The target was a 50S ribosomal protein of the L7ae family from Mesoaciditogaceae, possibly a single domain of it.

Target sequence: MEDRDASVHGRRVQRFMKEKDEKQILGMLGFAAKTGKIVLGQKALKSYITNFQSDKILIFASDRGESVDSLIKKCKSNNVPFVKLNCDKKTIGKAVGKAEVSAVGIIESTFVSGIKKIIYDDSTGGI

Starting nanobody, numbered sequentially like the target: QVQLQESGGGLVQAGGSLRLSCAASGRTFGILLMGWFRQAPGTEREFVAAIKWRSGTTYYADSVKGRFTISIDKAKNTVYLQMNSLKPEDTAVYYCAASEILGGEDDFEYWGQGTQVTVSS

Folding the sequences together gives this model.
């Protein structure tokens, strides 16, 4: 429901990530999940943020909540990159084979690099 | 943890030009987007322009396309808004904003204090 977002009544709200790019990230999450290369759960994600020694990224659903906010704050204080998708926790859950997932960590460097390339738009350089 | 400081607002005649600046400081490495919003008294804040920090990809509200240009100076951690062909309806407080999220215009997390732009007819 968009009623509290009354600023969007009758006109489009600017989005900064293409729908195709978000779908690509969800597909990569699905692959990472099938190969056991994801981290789920508040406690495991906090440890991942502070202790995992390889390239890292957290993927968040659009949903608000104290647990999501806590993880985002921890990412910022530990300089861990993250992205918040436009889709909700049910959509991320479906991509990784769960009912609902608000946040996902990635433990495979190839998937981390691929997602970073999408969110940083490095290949286009603004040209 | 990210501080934004706008400058460059003021009074200008219709048809004139003005350049706004916004310097970012603090923990800026996670910033993905910087942008400008504006709010006139009695109205909702509206999106004006945004730029992806790393790629330089730009976005503009329809009301300002062709008149306003957003740009960055990465060395100074500064974003600019060049406003040309100004109209009285551009009169507003202009806010610099930054985000570590690529969602939409409602996802900007960091805000400056605003700078007044007044366009006289």
């Amino acid at each position: 429901m968009e009623d509290r977002d009354a600023s969007v009544h009758g006109r489009r709200v600017q989005r900064f990530m293409k729908e195709k790019d978000e779908k690509q990230i969800l597909g990569m999450l699905g692959f990472a999940a099938k190969t056991g290369k994801i981290v789920l759960g508040q406690k495991a994600l906090k440890s991942y943020i502070t202790n995992f020694q390889s390239d890292k990224i957290l993927i968040f659903a659009s949903d608000r909540g104290e647990s999501v906010d806590s993880l985002i704050k921890k990412c910022k204080s530990n300089n861990v990159p993250f992205v918040k998708l436009n889709c909700d926790k049910k959509t991320i859950g479906k991509a990784v084979g769960k009912a609902e997932v608000s946040a996902v960590g990635i433990i495979e460097s190839t998937f981390v690099s691929g997602i970073k390339k999408i969110i940083y738009d490095d290949s286009t350089g603004g040209i | 943890q990210v501080q934004l400081q706008e400058s460059g607002g003021g009074l200008v005649q219709a048809g004139g030009s003005l350049r706004l600046s916004c310097a970012a400081s603090g923990r800026t490495f996670g910033i993905l987007l910087m942008g400008w919003f504006r709010q006139a008294p009695g109205t909702e804040r509206e999106f004006v322009a945004a730029i992806k920090w790393r790629s330089g990809t730009t976005y503009y509200a329809d009301s300002v396309k062709g008149r306003f240009t957003i740009s960055i100076d990465k060395a100074k951690n500064t974003v600019y808004l060049q406003m040309n062909s100004l109209k009285p309806e551009d009169t507003a407080v202009y806010y610099c904003a930054a985000s570590e999220i690529l969602g939409g215009e409602d996802d900007f997390e960091y805000w400056g204090q605003g700078t007044q732009v007044t366009v006289s007819s």

Nothing was measured in the laboratory; all structures and effects on binding are a model's predictions.

The first step made Ser55Met in CDR2 and Ile101Glu in CDR3, and predicted binding was reduced. Ser55 had hydrogen-bonded to the target's Asp121, and Ile101 had rested against its Lys84. The variant could not be placed reliably, so the cause was unclear, and the starting design remained the reference.

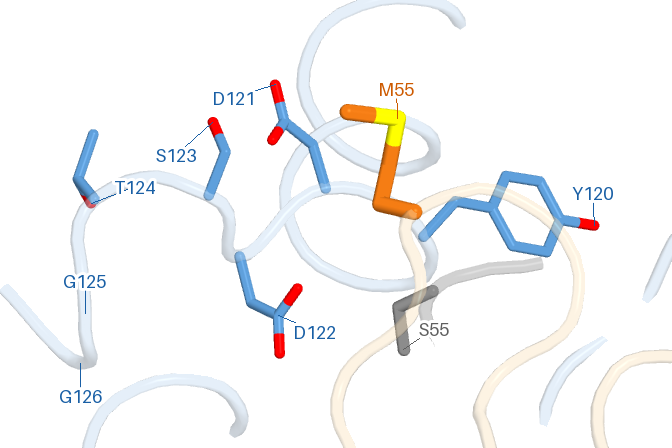
Ser55Met near the target's Asp121, with the old side chain gray, the new one orange and target residues blue. Throughout, dashed lines are the polar contacts of just the one model drawn; the discussion ignores those that don't recur across predictions.

Lys52Arg and Ser55Gly, both in CDR2, were expected to help and entered the reference. Lys52 had bonded to the target's Phe16 backbone and Asp121 side chain. Arginine, longer and richer in hydrogen-bond donors, reached the backbone of Ile118 and Ile119 instead, while Gly55 only grazed Tyr120. The binder's Tyr59 and Leu102 also gained hydrogen bonds to the target's backbone at Phe16 and Lys84, respectively.

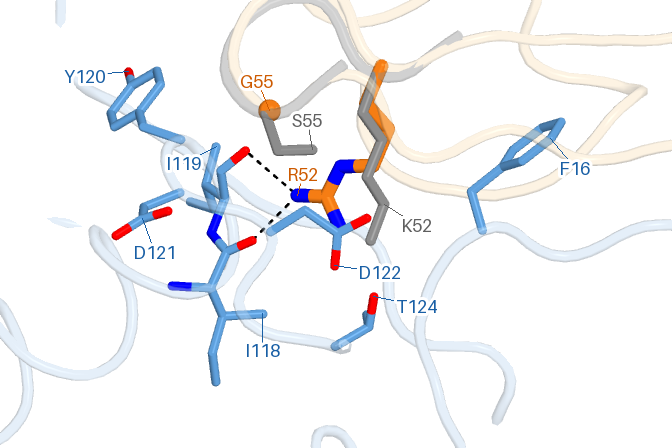
Lys52Arg and Ser55Gly with the target's Phe16 and Ile118 to Asp121.

With Thr57Gly, Tyr59Ser and Glu100Met, predicted binding was greatly reduced. In CDR2, Thr57 had made no lasting contact, but Tyr59 had covered the target's Gln14 and Phe16. Serine hydrogen-bonded to Gln14 and still touched Phe16, yet lost the bond to its backbone, probably for lack of reach. In CDR3, Met100 gave up glutamate's contact with the target's Lys76.

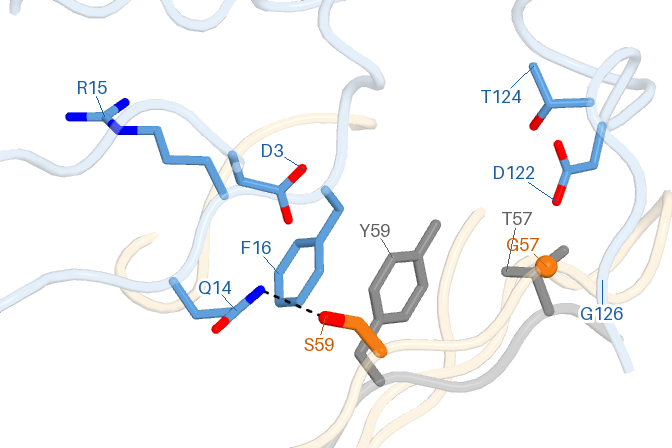
Tyr59Ser and Thr57Gly near the target's Gln14, Phe16 and Gly126.

Tyr59Val with Gly103Ile was expected to hurt badly, and no dependable pose emerged. Valine lacked tyrosine's ring and hydroxyl. Gly103, in CDR3, had bonded backbone to backbone with the target's Phe16, a close approach that a branched side chain might disturb.

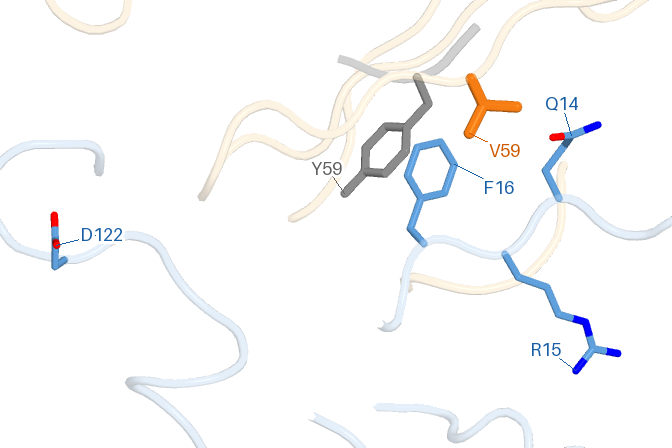
Tyr59Val beside the target's Gln14 and Phe16.

The next step, Thr57Ile and Asp107Asn, greatly reduced predicted binding and left the pose uncertain. Thr57 had no stable contact to lose, whereas Asp107 in CDR3 had formed a salt bridge with the target's Lys84. Removing that charge was the likelier cause.

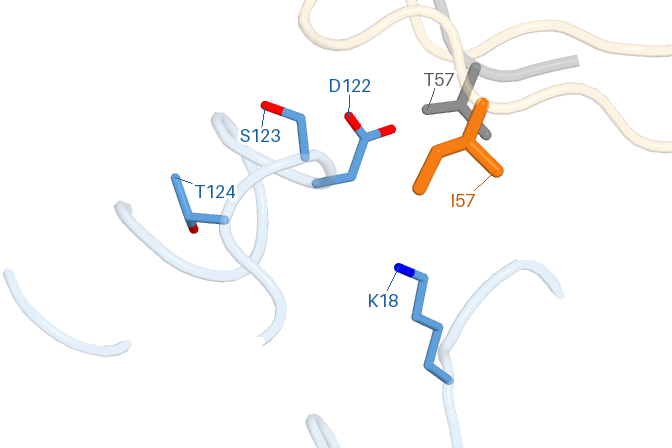
Thr57Ile near the target's Lys18 and Asp122.

Predicted binding was sharply reduced by Leu102Asn and Glu105Val in CDR3. Leu102 had nestled among the target's Phe16, Val83 and Ile119; polar asparagine kept only Val83 and lost the backbone bond to Lys84. Val105 retained backbone pairing with the target's Gln14 but not glutamate's salt bridge to Arg11. The pair apparently put a polar group on an oily patch and an oily group near a charge.

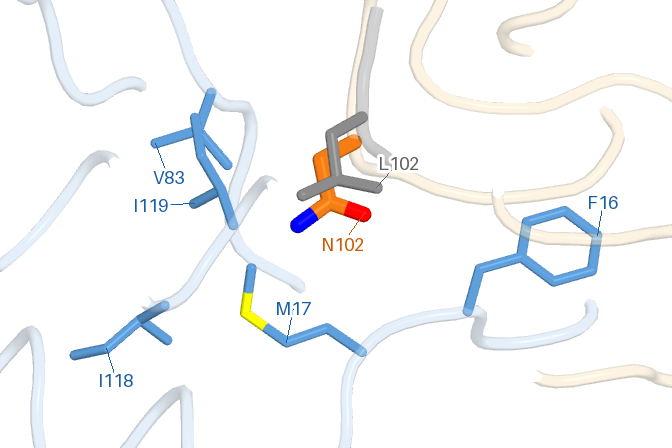
Leu102Asn among the target's Phe16, Val83 and Ile119.

Leu32Ile and Leu33Ile in CDR1, with Gly104Asp in CDR3, improved predicted binding and were carried forward. The isoleucines kept the leucines' target partners, Ile119 and Tyr120 for position 32 and Phe16 for position 33. Where glycine had only brushed the target, Asp104 lay against Val13 and Arg15 and formed a salt bridge with Lys84. The binder's Asp106 and Asp107 gained bridges to the target's Arg11 and Arg64, suggesting that an acidic loop suited this basic surface.

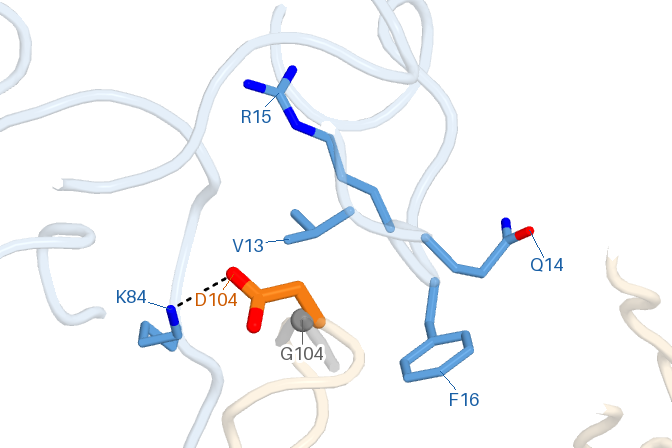
Gly104Asp with the target's Val13, Arg15 and Lys84.

Tyr59Phe and Leu102Glu were expected to hurt considerably. Phe59 still covered the target's Gln14 and Phe16 but, lacking a hydroxyl, made no backbone bond. Glu102 lost contact with Phe16 and brought a charge against the target's Val83 and Ile119, where shedding water was probably costly.

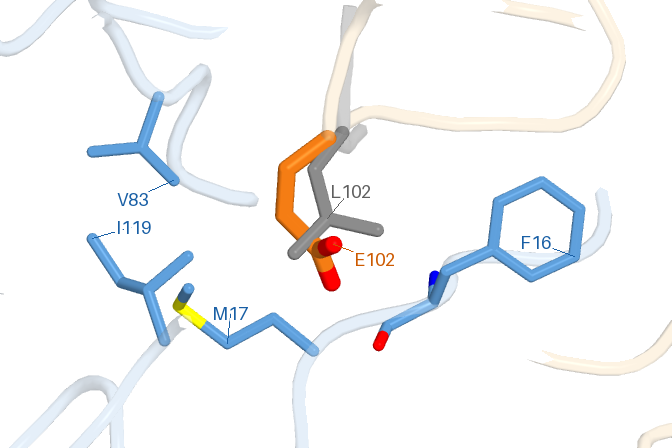
Leu102Glu facing the target's Phe16, Val83 and Ile119.

After Arg52Phe and Asp107Phe, predicted binding was much reduced, with no trustworthy pose. Arg52 had bonded to the target's backbone at Phe16, Ile118 and Ile119, and Asp107 had paired with its Arg64 and Lys84. Phenylalanine could reproduce neither interaction.

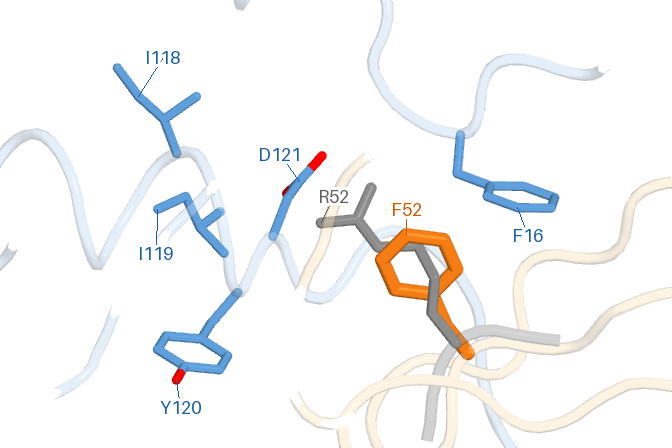
Arg52Phe near the target's Phe16, Ile118 and Ile119.

Three CDR3 changes, Glu100Arg, Ile101Phe and Asp107Gln, reduced predicted binding. The binder shifted, with Arg100 leaving the target's Lys76 for a hydrogen bond to Asn79, and Phe101 spreading from Phe82 onto Lys76 and Pro81. Neutral Gln107 touched the target's Ile72 in place of aspartate's salt bridges. The extra packing apparently did not repay the lost charge pairing.

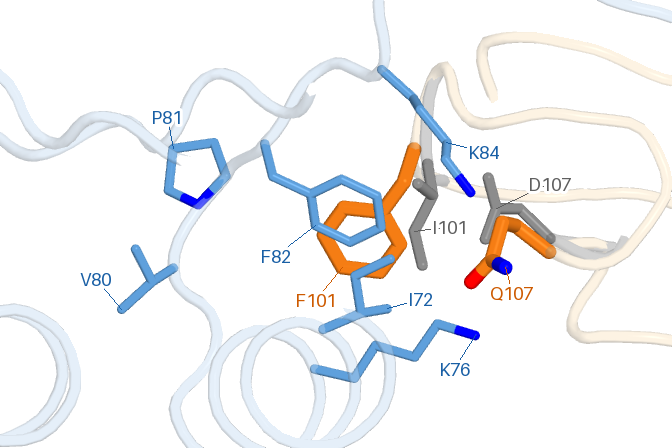
Ile101Phe and Asp107Gln near the target's Ile72, Lys76, Phe82 and Lys84, with the old binder laid onto the new pose.

Phe29Met, Leu102Ser and Phe108Lys were expected to hurt severely, and the model found no convincing arrangement. Phe29 in CDR1 had only skimmed the target's Asn79, but Leu102 and Phe108 in CDR3 had both pressed against its Phe16. A small polar residue and a charged one plausibly stripped that ring of its hydrophobic cover.

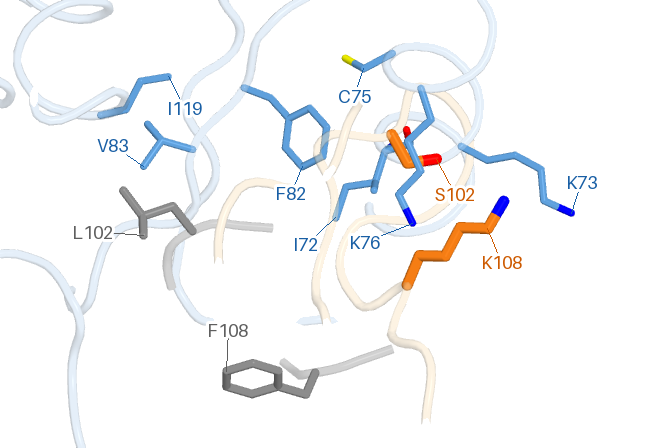
Leu102Ser and Phe108Lys with the target's Lys76, Phe82, Val83 and Ile119, the variant laid onto the earlier design's pose.

Combining Gly55Glu with Gly103Phe greatly reduced predicted binding. Glu55, like glycine, made only glancing contact, but placed an acid near the target's Asp121. Phe103 kept the backbone bond to the target's Phe16 and added packing on Ser62 and Lys84 through Asn86, while the binder's Arg52 lost its bond to Ile118. Repulsion or crowding may have been responsible.

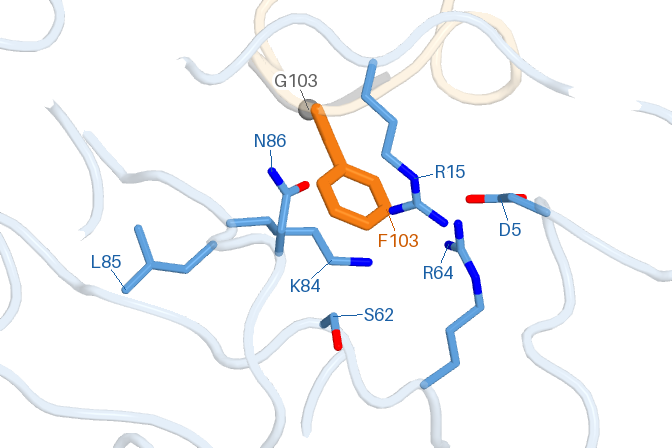
Gly103Phe against the target's Ser62, Lys84, Leu85 and Asn86.

The conservative changes Ile33Leu, Arg52Lys and Ile101Val were expected to hurt. Leu33 still met the target's Phe16, and Val101 kept Phe82 while adding Val83. Lys52, however, held the target's backbone only at Ile118, losing Phe16 and Ile119. This suggested that arginine's broad hydrogen-bonding group mattered beyond its charge.

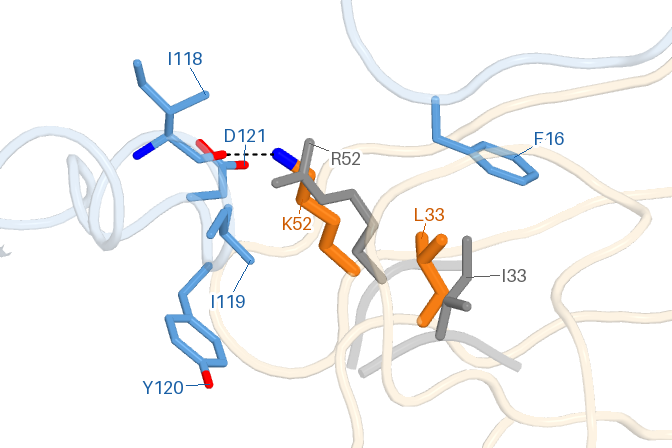
Arg52Lys and Ile33Leu with the target's Phe16, Ile118 and Ile119.

Predicted binding was improved by Arg54Phe in CDR2 and Phe108Met in CDR3, which joined the reference. Phe54 lay on the target's Tyr120 as arginine had, and Met108 took over the contact with Phe16. An aromatic ring may have suited Tyr120 better, but the contacts did not explain the gain. The binder's Arg52 and Thr57 even lost contacts with the target's Asp121, which therefore seemed dispensable.

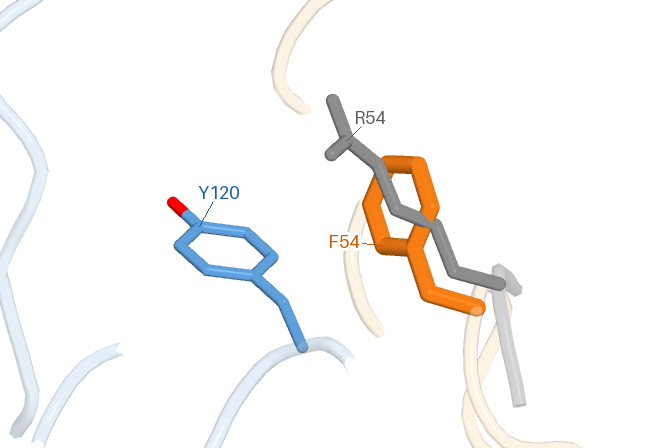
Arg54Phe against the target's Tyr120.

Asp104Ser, Asp106Thr and Asp107Gly greatly reduced predicted binding. Ser104 still touched the target's Arg15 and Thr106 met its Val13, while Gly107 held no contact. The aspartates' salt bridges to the target's Arg11, Arg64 and Lys84 all vanished, supporting the importance of negative charge on this loop.

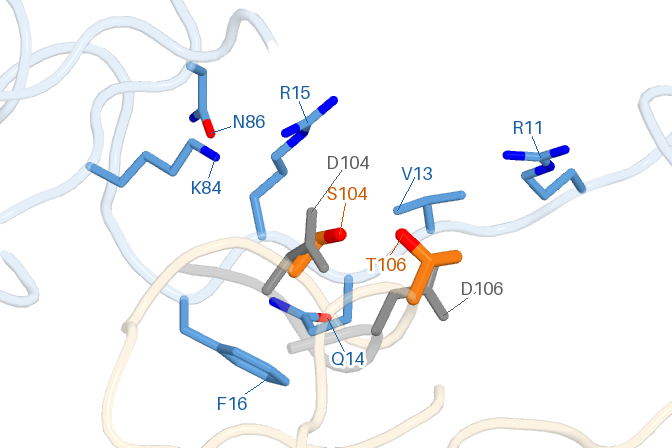
Asp104Ser and Asp106Thr near the target's Arg11, Val13, Arg15 and Lys84.

Tyr59Met, Glu100Arg and Asp104Tyr were expected to hurt substantially. Met59 kept only packing on the target's Phe16, and Arg100 set a positive charge beside its Lys76. Tyr104 reached the target's His9 and hydrogen-bonded to Asn86 but gave up the Lys84 salt bridge. Broader contact again seemed a poor substitute for matched charges.

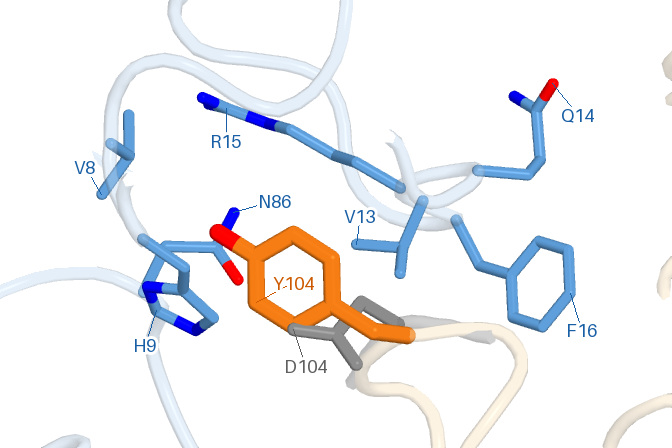
Asp104Tyr with the target's His9, Val13, Arg15 and Asn86.

Under Tyr59Ala, Leu102Phe and Asp106Asn, predicted binding was greatly reduced. Ala59 lost the target's Gln14 and the Phe16 backbone bond. Phe102 touched more of the hydrophobic patch, adding the target's Met17 and Val83, but lost the backbone bond to Lys84, perhaps through its bulk. Asn106 exchanged a salt bridge with the target's Arg11 for contact with Val13.

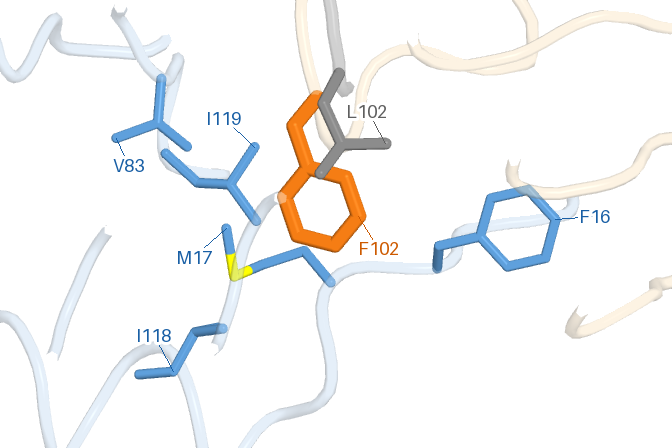
Leu102Phe among the target's Phe16, Met17, Val83 and Ile119.

The best design carried Leu32Ile, Leu33Ile, Lys52Arg, Arg54Phe, Ser55Gly, Gly104Asp and Phe108Met. Its predicted binding was greatly improved over the start, and its interface was modelled with confidence.

Final sequence: QVQLQESGGGLVQAGGSLRLSCAASGRTFGIIIMGWFRQAPGTEREFVAAIRWFGGTTYYADSVKGRFTISIDKAKNTVYLQMNSLKPEDTAVYYCAASEILGDEDDMEYWGQGTQVTVSS

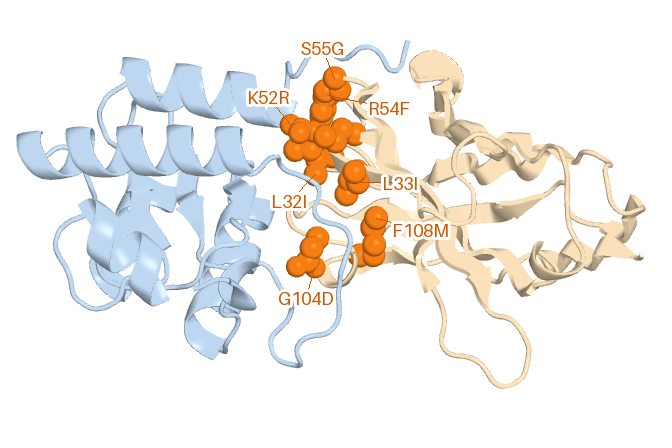
The final complex, with the target pale blue, the binder pale orange and side chains differing from the start as orange spheres.

Because changes always came in groups, the preferences at single positions remained inferences. The predictions favored surrounding the target's Phe16 with hydrophobic binder residues: Ile33, framework Phe47, Ala50, Leu102 and Met108, with Ile32 and Phe54 covering the target's Tyr120. They also favored hydrogen bonds to the target's backbone, from the side chains of Arg52 and Tyr59 and the main chain of Leu102, Gly103 and Glu105. Acidic side chains at binder positions 104, 106, 107 and 109 matched the target's Lys84, Arg11, Arg64 and Lys76.

The predictions argued against neutralizing those aspartates, replacing Arg52 or Tyr59, putting positive charge at position 100, or enlarging Gly55 or Gly103. At position 102 they favored leucine over both polar residues and phenylalanine.